Design review: a nanobody against a Streptomyces SH3 domain-containing protein

The site on this target poses a problem of mixed charge. Positive R67 sits close to acidic D69, D83 and D85, while E104 lies on a strand among glycines, and neutral patches around P81, A100 and A101 fill the space between. A binder has to answer each charge without crowding its opposite, and still cover the neutral surface.

The target is an SH3 domain-containing protein from Streptomyces, and the sequence shown may be one domain of it. The binder is a nanobody, numbered here by simple position along the chain, not by an antibody scheme.

Target sequence: MVTFGIVSAMGAAATTAGAAAADRAGVWAVEGHSFTIRAAASTSSAKLTTIGDSRAKVACTHTPCVRNDNGGSYTCWHGGPSDNDWLKVVWGNRSGWVAAACVEGGRI

Starting binder: QVQLAESGGGLVQAGGSLRLSCAASGRISNFKRMGWFRQAPGKERDFVAGIKLKDGTTYYADSVKGRFTITRDNYKNTLYLQMDSLKPEDTAVYYCKGQYLDSNGRYWAAVWGQGTLVTVSS

Structures and outcomes here are computed, not measured: each verdict comes from a structure prediction model's view of the interface, and no assay has tested any of them.

The starting design was the first baseline. In its model, K32 and R33 in CDR1 reached the target's acidic residues, Y59 in CDR2 lay against S82, and CDR3 supplied K97, R106, Y107 and W108.

1. When A to R at position 110 was introduced into the baseline, predicted binding to the target declined plainly. This CDR3 residue had made only slight contact with the target's E104 and G105. The new arginine lay against E104, formed a salt bridge with it, and hydrogen-bonded to the backbone of G105. The contacts therefore do not explain the loss; the cost of fitting a long side chain there may have outweighed them. The baseline stayed as it was.

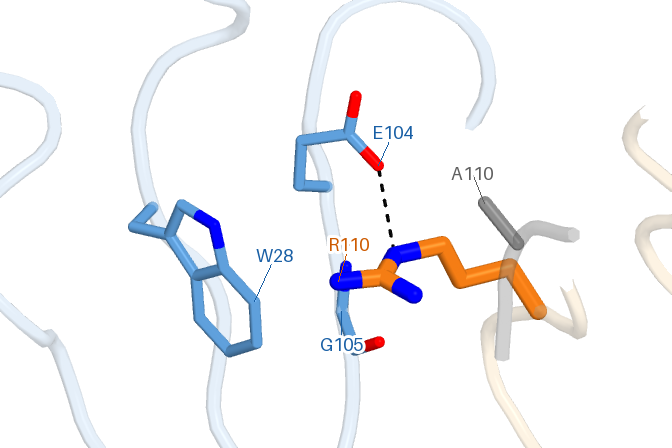
A to R at position 110, with the old side chain in gray, the new one in orange, and target residues W28, E104 and G105 in blue. Dashes in these pictures mark polar contacts in a single prediction; the text goes by what most predictions agree on, which may be fewer bonds.

2. Mutant Y to F at position 107; predicted target binding was preserved, at about the baseline's level. In CDR3, Y107 had hydrogen-bonded to the target's D23 and packed against A25, G106 and R107. F107 lost the hydrogen bond but kept all the packing, which suggests that the aromatic ring mattered more here than the hydroxyl. The edit was not carried forward.

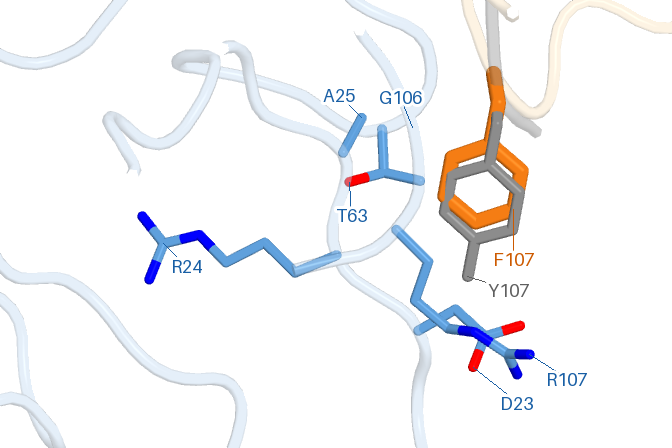
Y to F at position 107, shown with target residues D23, R24, A25, T63, G106 and R107.

3. Predicted engagement of the target by the L to P variant at position 101 waned, by a plain margin. This CDR3 leucine had only brushed the target's P64, and the proline only grazed R67, so little direct contact was at stake. Proline restricts the backbone, and a disturbed loop is one possible reason, though the contacts do not show it. The baseline was kept.

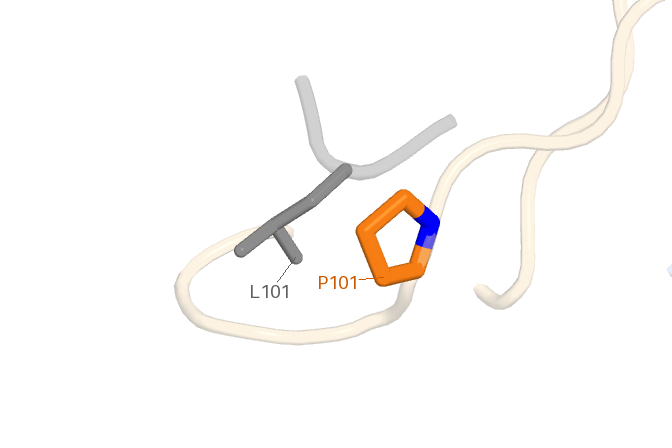
L to P at position 101, with the old binder laid onto the new pose and no target residue close enough to be drawn.

4. When K to E at position 32 was introduced into the baseline, predicted binding held steady. K32, in CDR1, had paired with the target's D69 and lain against D85, but sat near the like charge of R67. E32 reversed the arrangement, forming a salt bridge with R67 while sitting close to acidic D85. One attraction and one repulsion were probably exchanged for another pair. The edit was not adopted.

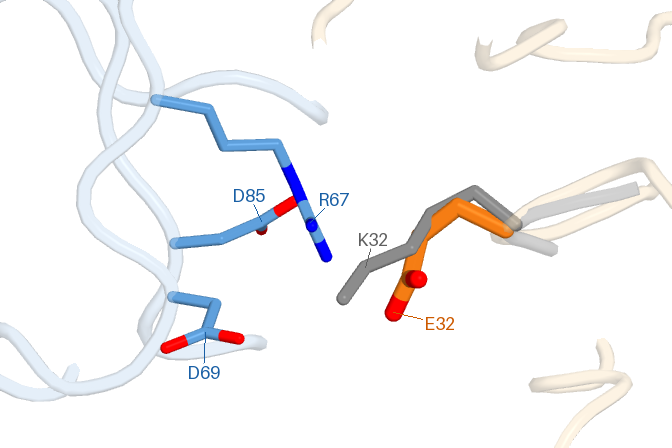
K to E at position 32, shown with target residues R67, D69 and D85.

5. Mutant L to Y at position 101 with R to N at position 106; predicted target binding was again preserved, level with the baseline. In CDR3, Y101 gained packing on the target's R67 and a hydrogen bond to D85. N106 gave up the arginine's salt bridge with D23 and its packing on T63, keeping only faint contact with P64 and C65. The gain at one position may have offset the loss at the other, but the pair was not separated. Neither edit was carried forward.

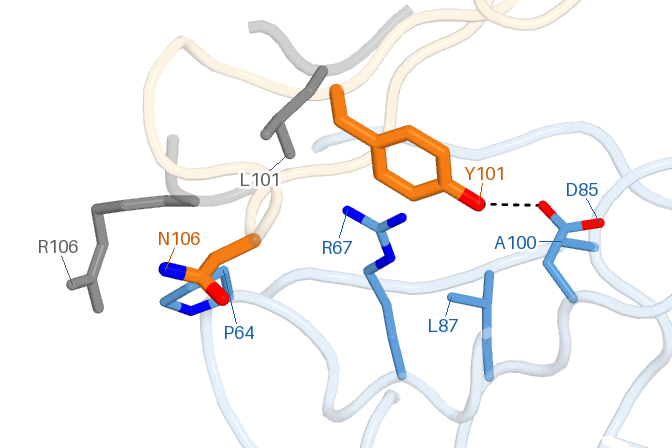
L to Y at position 101 and R to N at position 106, with the old binder laid onto the new pose, beside target residues P64, R67, D85, L87 and A100.

6. Predicted engagement of the target by the variant with R to K at position 33 and R to N at position 106 waned severely. R33, in CDR1, had bridged the target's D83 and D85 and packed on A101, despite sitting near R67. R106 had paired with D23. The mutant could not be placed reliably on the target, so it has no trustworthy new contacts. N106 had been tolerated alongside Y101, which points suspicion at K33 without proving it. The baseline remained the starting design.

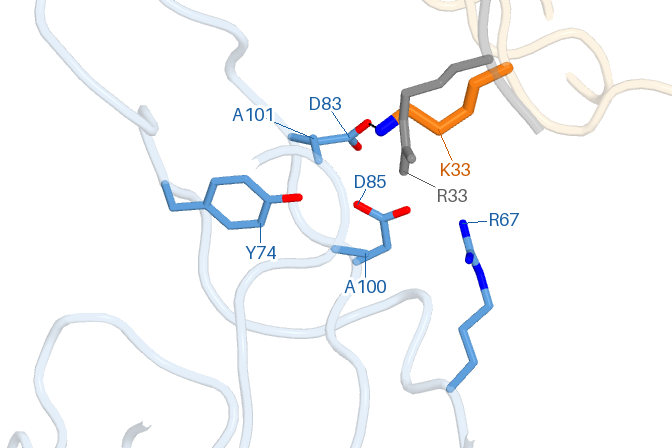
R to K at position 33, shown with target residues R67, Y74, D83, D85, A100 and A101.

7. When A to K at position 110 was introduced into the baseline, predicted binding to the target declined sharply. The alanine had touched the target's E104 and G105 only lightly, and the lysine variant gave no dependable pose. A positive charge facing E104 looks sensible on paper, yet lysine fared badly here, as arginine had; a long, charged side chain may simply suit this position poorly. The edit was dropped.

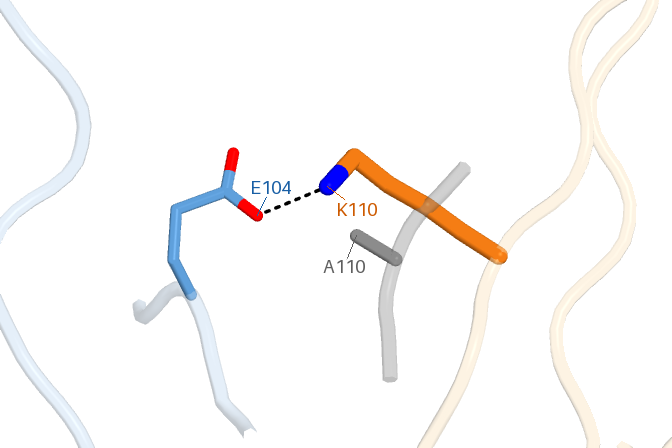
A to K at position 110, shown with target residue E104.

8. Mutant L to I at position 53 with R to Y at position 106; predicted target binding was preserved. Position 53, in CDR2, had no lasting target contact before or after. At position 106, tyrosine kept the packing on the target's T63 but lost the salt bridge with D23, while Y59 gained contact with P81. The retained packing may have helped to cover the lost charge pair. The baseline did not change.

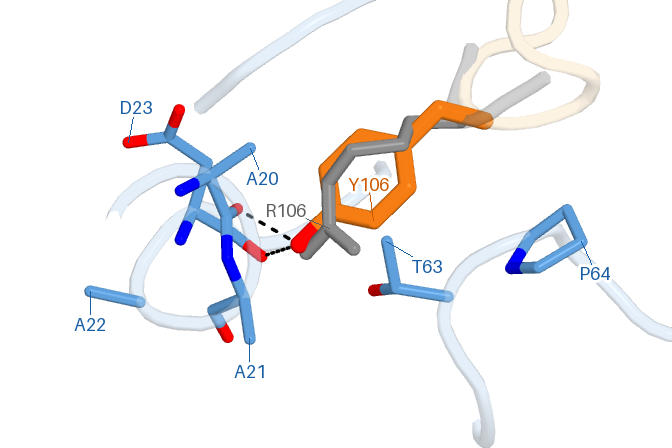
R to Y at position 106, shown with target residues A20, A21, A22, D23, T63 and P64.

9. Predicted engagement of the target by the R to Y variant at position 33 intensified, by a plain margin. Y33 replaced the arginine's salt bridges to the target's D83 and D85 with hydrogen bonds, and it still packed on A101. Elsewhere, F37 reached V30, and Y59 settled on G80 and P81. Removing a positive charge from beside R67 while keeping polar contact with the aspartates probably helped. Y33 was carried forward into a new baseline.

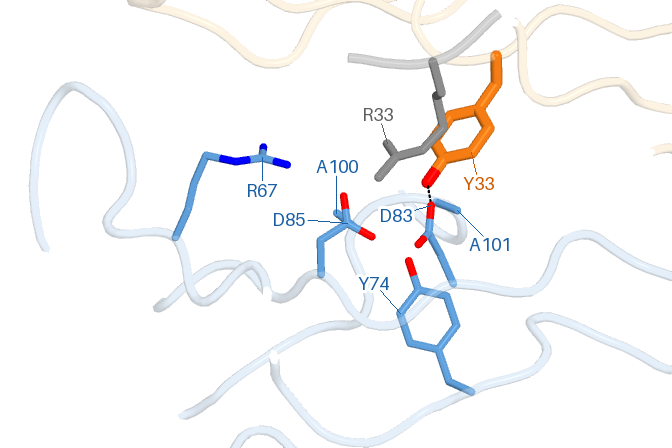
R to Y at position 33, shown with target residues R67, Y74, D83, D85, A100 and A101.

10. When W to E at position 108 was introduced into the baseline, predicted binding declined sharply. This CDR3 tryptophan had packed on the target's L87 and A100, hydrogen-bonded to the backbones of A100 and V103, and shared a backbone-to-backbone hydrogen bond with G105. The glutamate variant had no reliable pose. A small, charged side chain probably could not replace the broad aromatic surface. W108 was retained.

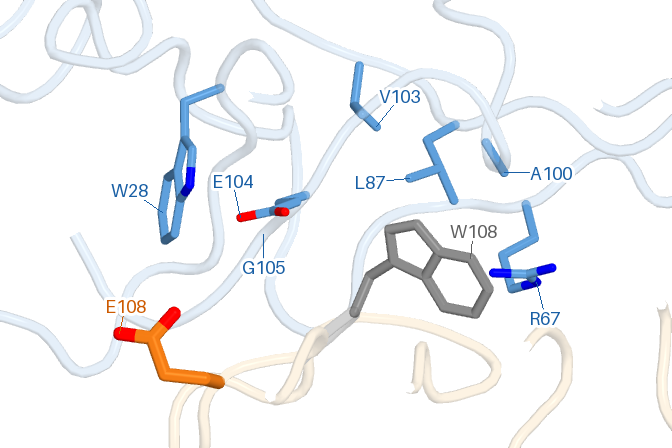
W to E at position 108, laid onto the earlier design's pose, with target residues W28, R67, L87, A100, V103, E104 and G105.

11. Mutant K to T at position 97 with G to E at position 105; predicted target binding was greatly diminished. In CDR3, K97 had formed a salt bridge with the target's E104, while the binder's G105 had only skimmed P64. No dependable pose emerged. Losing the lysine's charge and adding a bulky acid could each have contributed, and this mutant cannot divide the blame. Both edits were discarded.

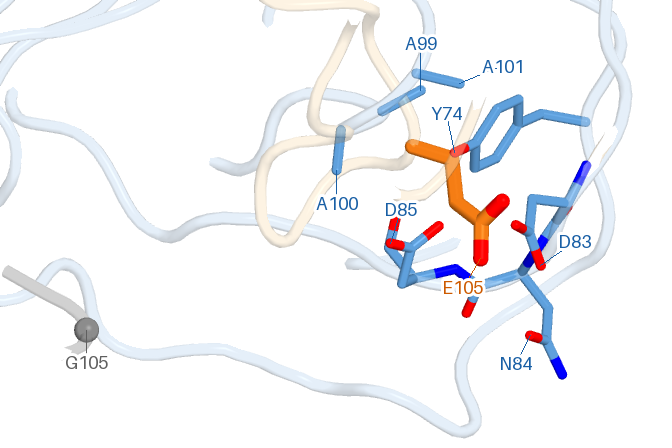
G to E at binder position 105, laid onto the earlier design's pose, with target residues Y74, D83, N84, D85, A99, A100 and A101.

12. Predicted engagement of the target by the variant with Y to Q at position 59 and A to F at position 110 waned severely. Y59 had packed on the target's G80, P81 and S82 and hydrogen-bonded to the backbone of S82; A110 had rested against E104. The model placed neither new side chain with confidence. Glutamine lacks tyrosine's ring and phenylalanine is far larger than alanine, so either may be at fault. The Y33 design stayed as the baseline.

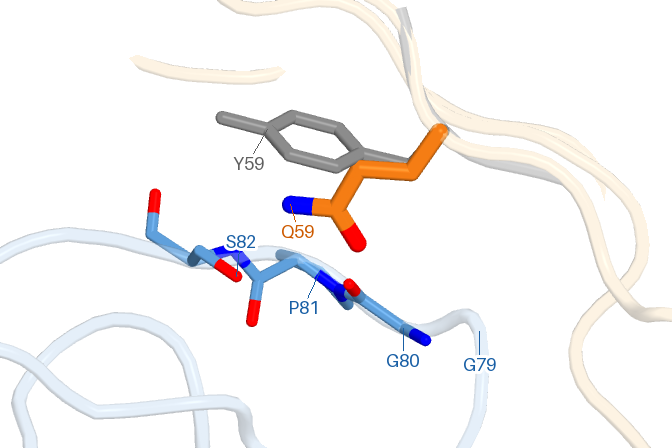
Y to Q at position 59, laid onto the earlier design's pose, with target residues G79, G80, P81 and S82.

13. When Y to G at position 59 was introduced into the baseline, predicted binding declined sharply. Glycine kept none of the tyrosine's steady contacts with the target's G80, P81 and S82. K52 gained packing on D83, and A61 gained a backbone-to-backbone hydrogen bond with G79, but W108 lost its hydrogen bond to the backbone of V103. Loss of the aromatic side chain is the likely cause. Y59 was kept.

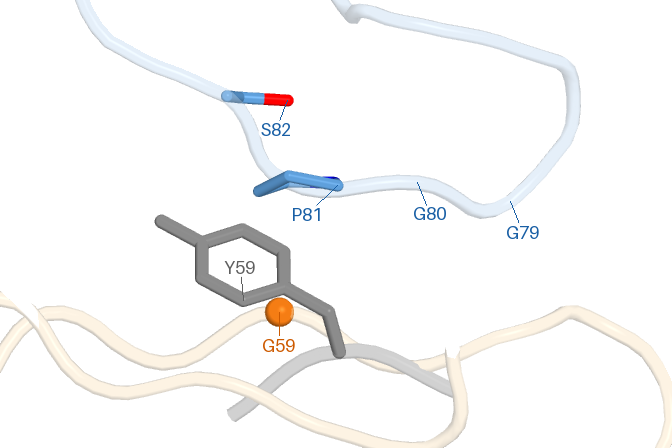
Y to G at position 59, shown with target residues G79, G80, P81 and S82.

14. Mutant K to Y at position 32 with A to Q at position 109; predicted target binding was plainly enhanced. Y32 gave up the lysine's salt bridge with the target's D85 but packed on R67 instead of setting a like charge beside it. Q109, in CDR3, touched G105 and G106 only faintly. The relief of repulsion at position 32 is a plausible reason, though the two edits were not tested apart. Both joined the baseline.

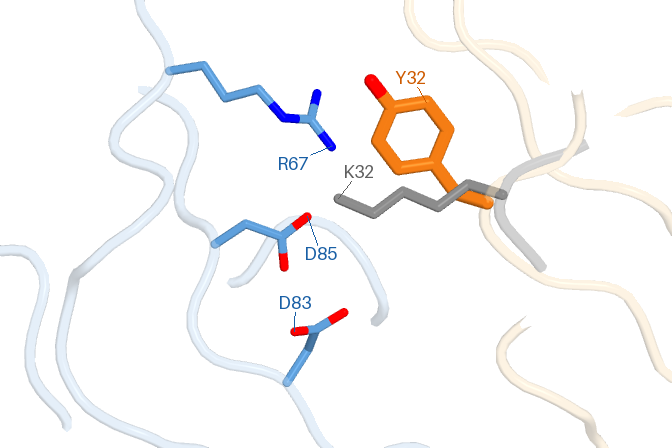
K to Y at position 32, shown with target residues R67, D83 and D85.

15. Predicted engagement of the target by the variant with Y to G at position 33 and R to Y at position 106 waned severely. Y33 had hydrogen-bonded to the target's D83 and D85 and packed on D83 and A101, whereas R106 had made only light contacts around D23 and T63. No reliable pose was found. Stripping the side chain from position 33 is the likelier cause, since Y106 had been tolerated in an earlier background, but the pair leaves this open. The baseline stood.

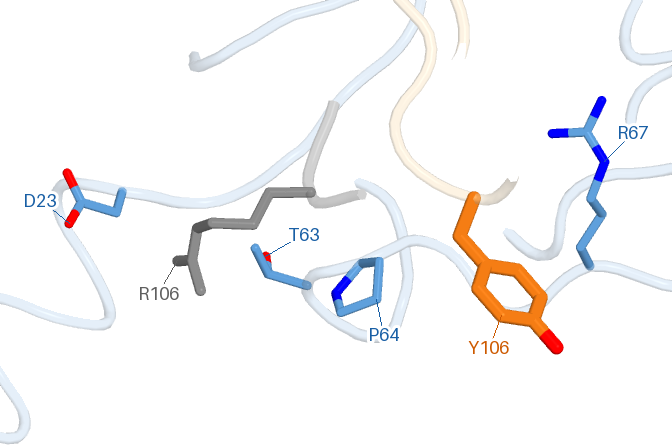
R to Y at position 106, laid onto the earlier design's pose, with target residues D23, T63, P64 and R67.

16. When A to N at position 110 was introduced into the baseline, predicted binding improved plainly. N110 hydrogen-bonded to the target's E104 and to the backbone of V103. The whole pose also shifted: Y33 exchanged its contacts with D83, D85 and A101 for a hydrogen bond to the backbone of S82, F37 packed on P81, and F47 gained a backbone-to-backbone hydrogen bond with G79. A short, polar, uncharged side chain seems to suit this position. N110 was carried forward.

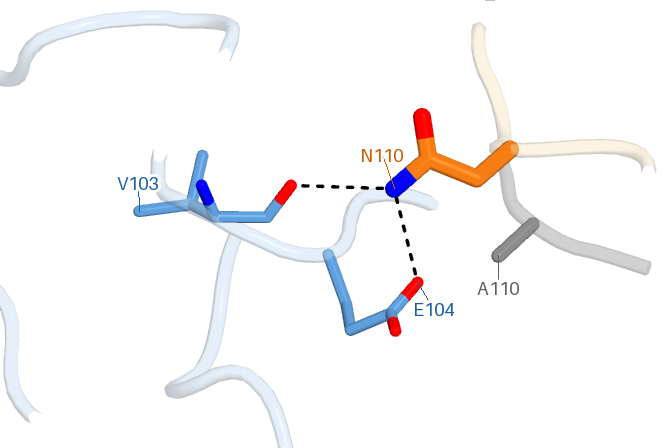
A to N at position 110, shown with target residues V103 and E104.

17. Mutant K to L at position 97; predicted target binding was greatly diminished. K97 had by then only lightly touched the target's A101, and L97 made no steady contact. The losses lay elsewhere: Q99 no longer hydrogen-bonded to R67, and Y107 lost its hydrogen bond to the backbone of D23 and its packing on T63. K52 gained a salt bridge with D83 but came near R67. Swapping a charged residue for a greasy one may have disturbed CDR3, though the direct contacts do not show how. The baseline was unchanged.

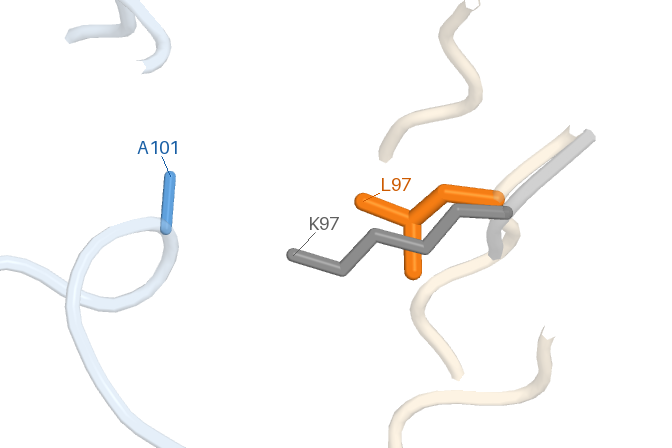
K to L at position 97, shown with target residue A101.

The best design overall is therefore the baseline from mutant 16, which carries Y32, Y33, Q109 and N110. It is predicted to bind far better than the starting design, with a confidently modelled interface.

Final binder: QVQLAESGGGLVQAGGSLRLSCAASGRISNFYYMGWFRQAPGKERDFVAGIKLKDGTTYYADSVKGRFTITRDNYKNTLYLQMDSLKPEDTAVYYCKGQYLDSNGRYWQNVWGQGTLVTVSS

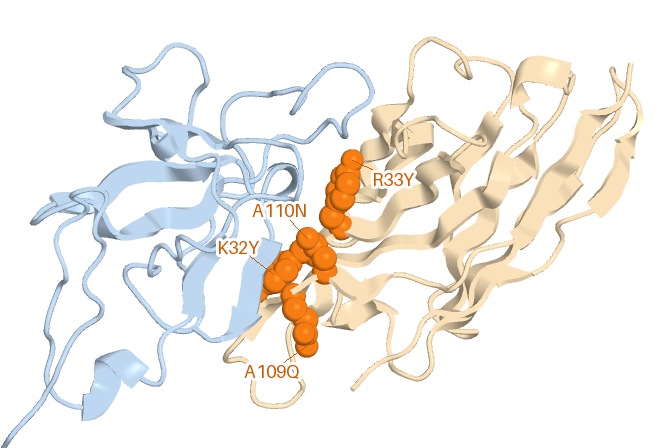
The whole final complex, with the target in pale blue, the binder in pale orange, and the side chains that differ from the start as orange spheres.

What this target wants from a binder, as far as the predictions go, is aromatic and polar contact more than extra positive charge. In CDR1, they favor tyrosine at position 33, near the target's D83 and S82; lysine and glycine there came with large losses, though each was paired with another edit. Tyrosine at position 32 looks favorable against R67, with the doubt that Q109 arrived with it, while glutamate merely matched lysine.

In CDR2, Y59 should stay aromatic to cover the S82 and D83 region, since glycine alone was costly. In CDR3, W108 anchors the strand around V103 to G106, and glutamate is to be avoided there. Position 107 needs an aromatic ring, and phenylalanine held level with tyrosine. Position 110 favors a short, neutral, polar side chain such as asparagine; arginine and lysine were both predicted to hurt, even with E104 nearby, and phenylalanine did poorly in a pair. K97 is best left alone, although its contacts do not say why. Position 106 looks more forgiving, and proline at position 101 is best avoided.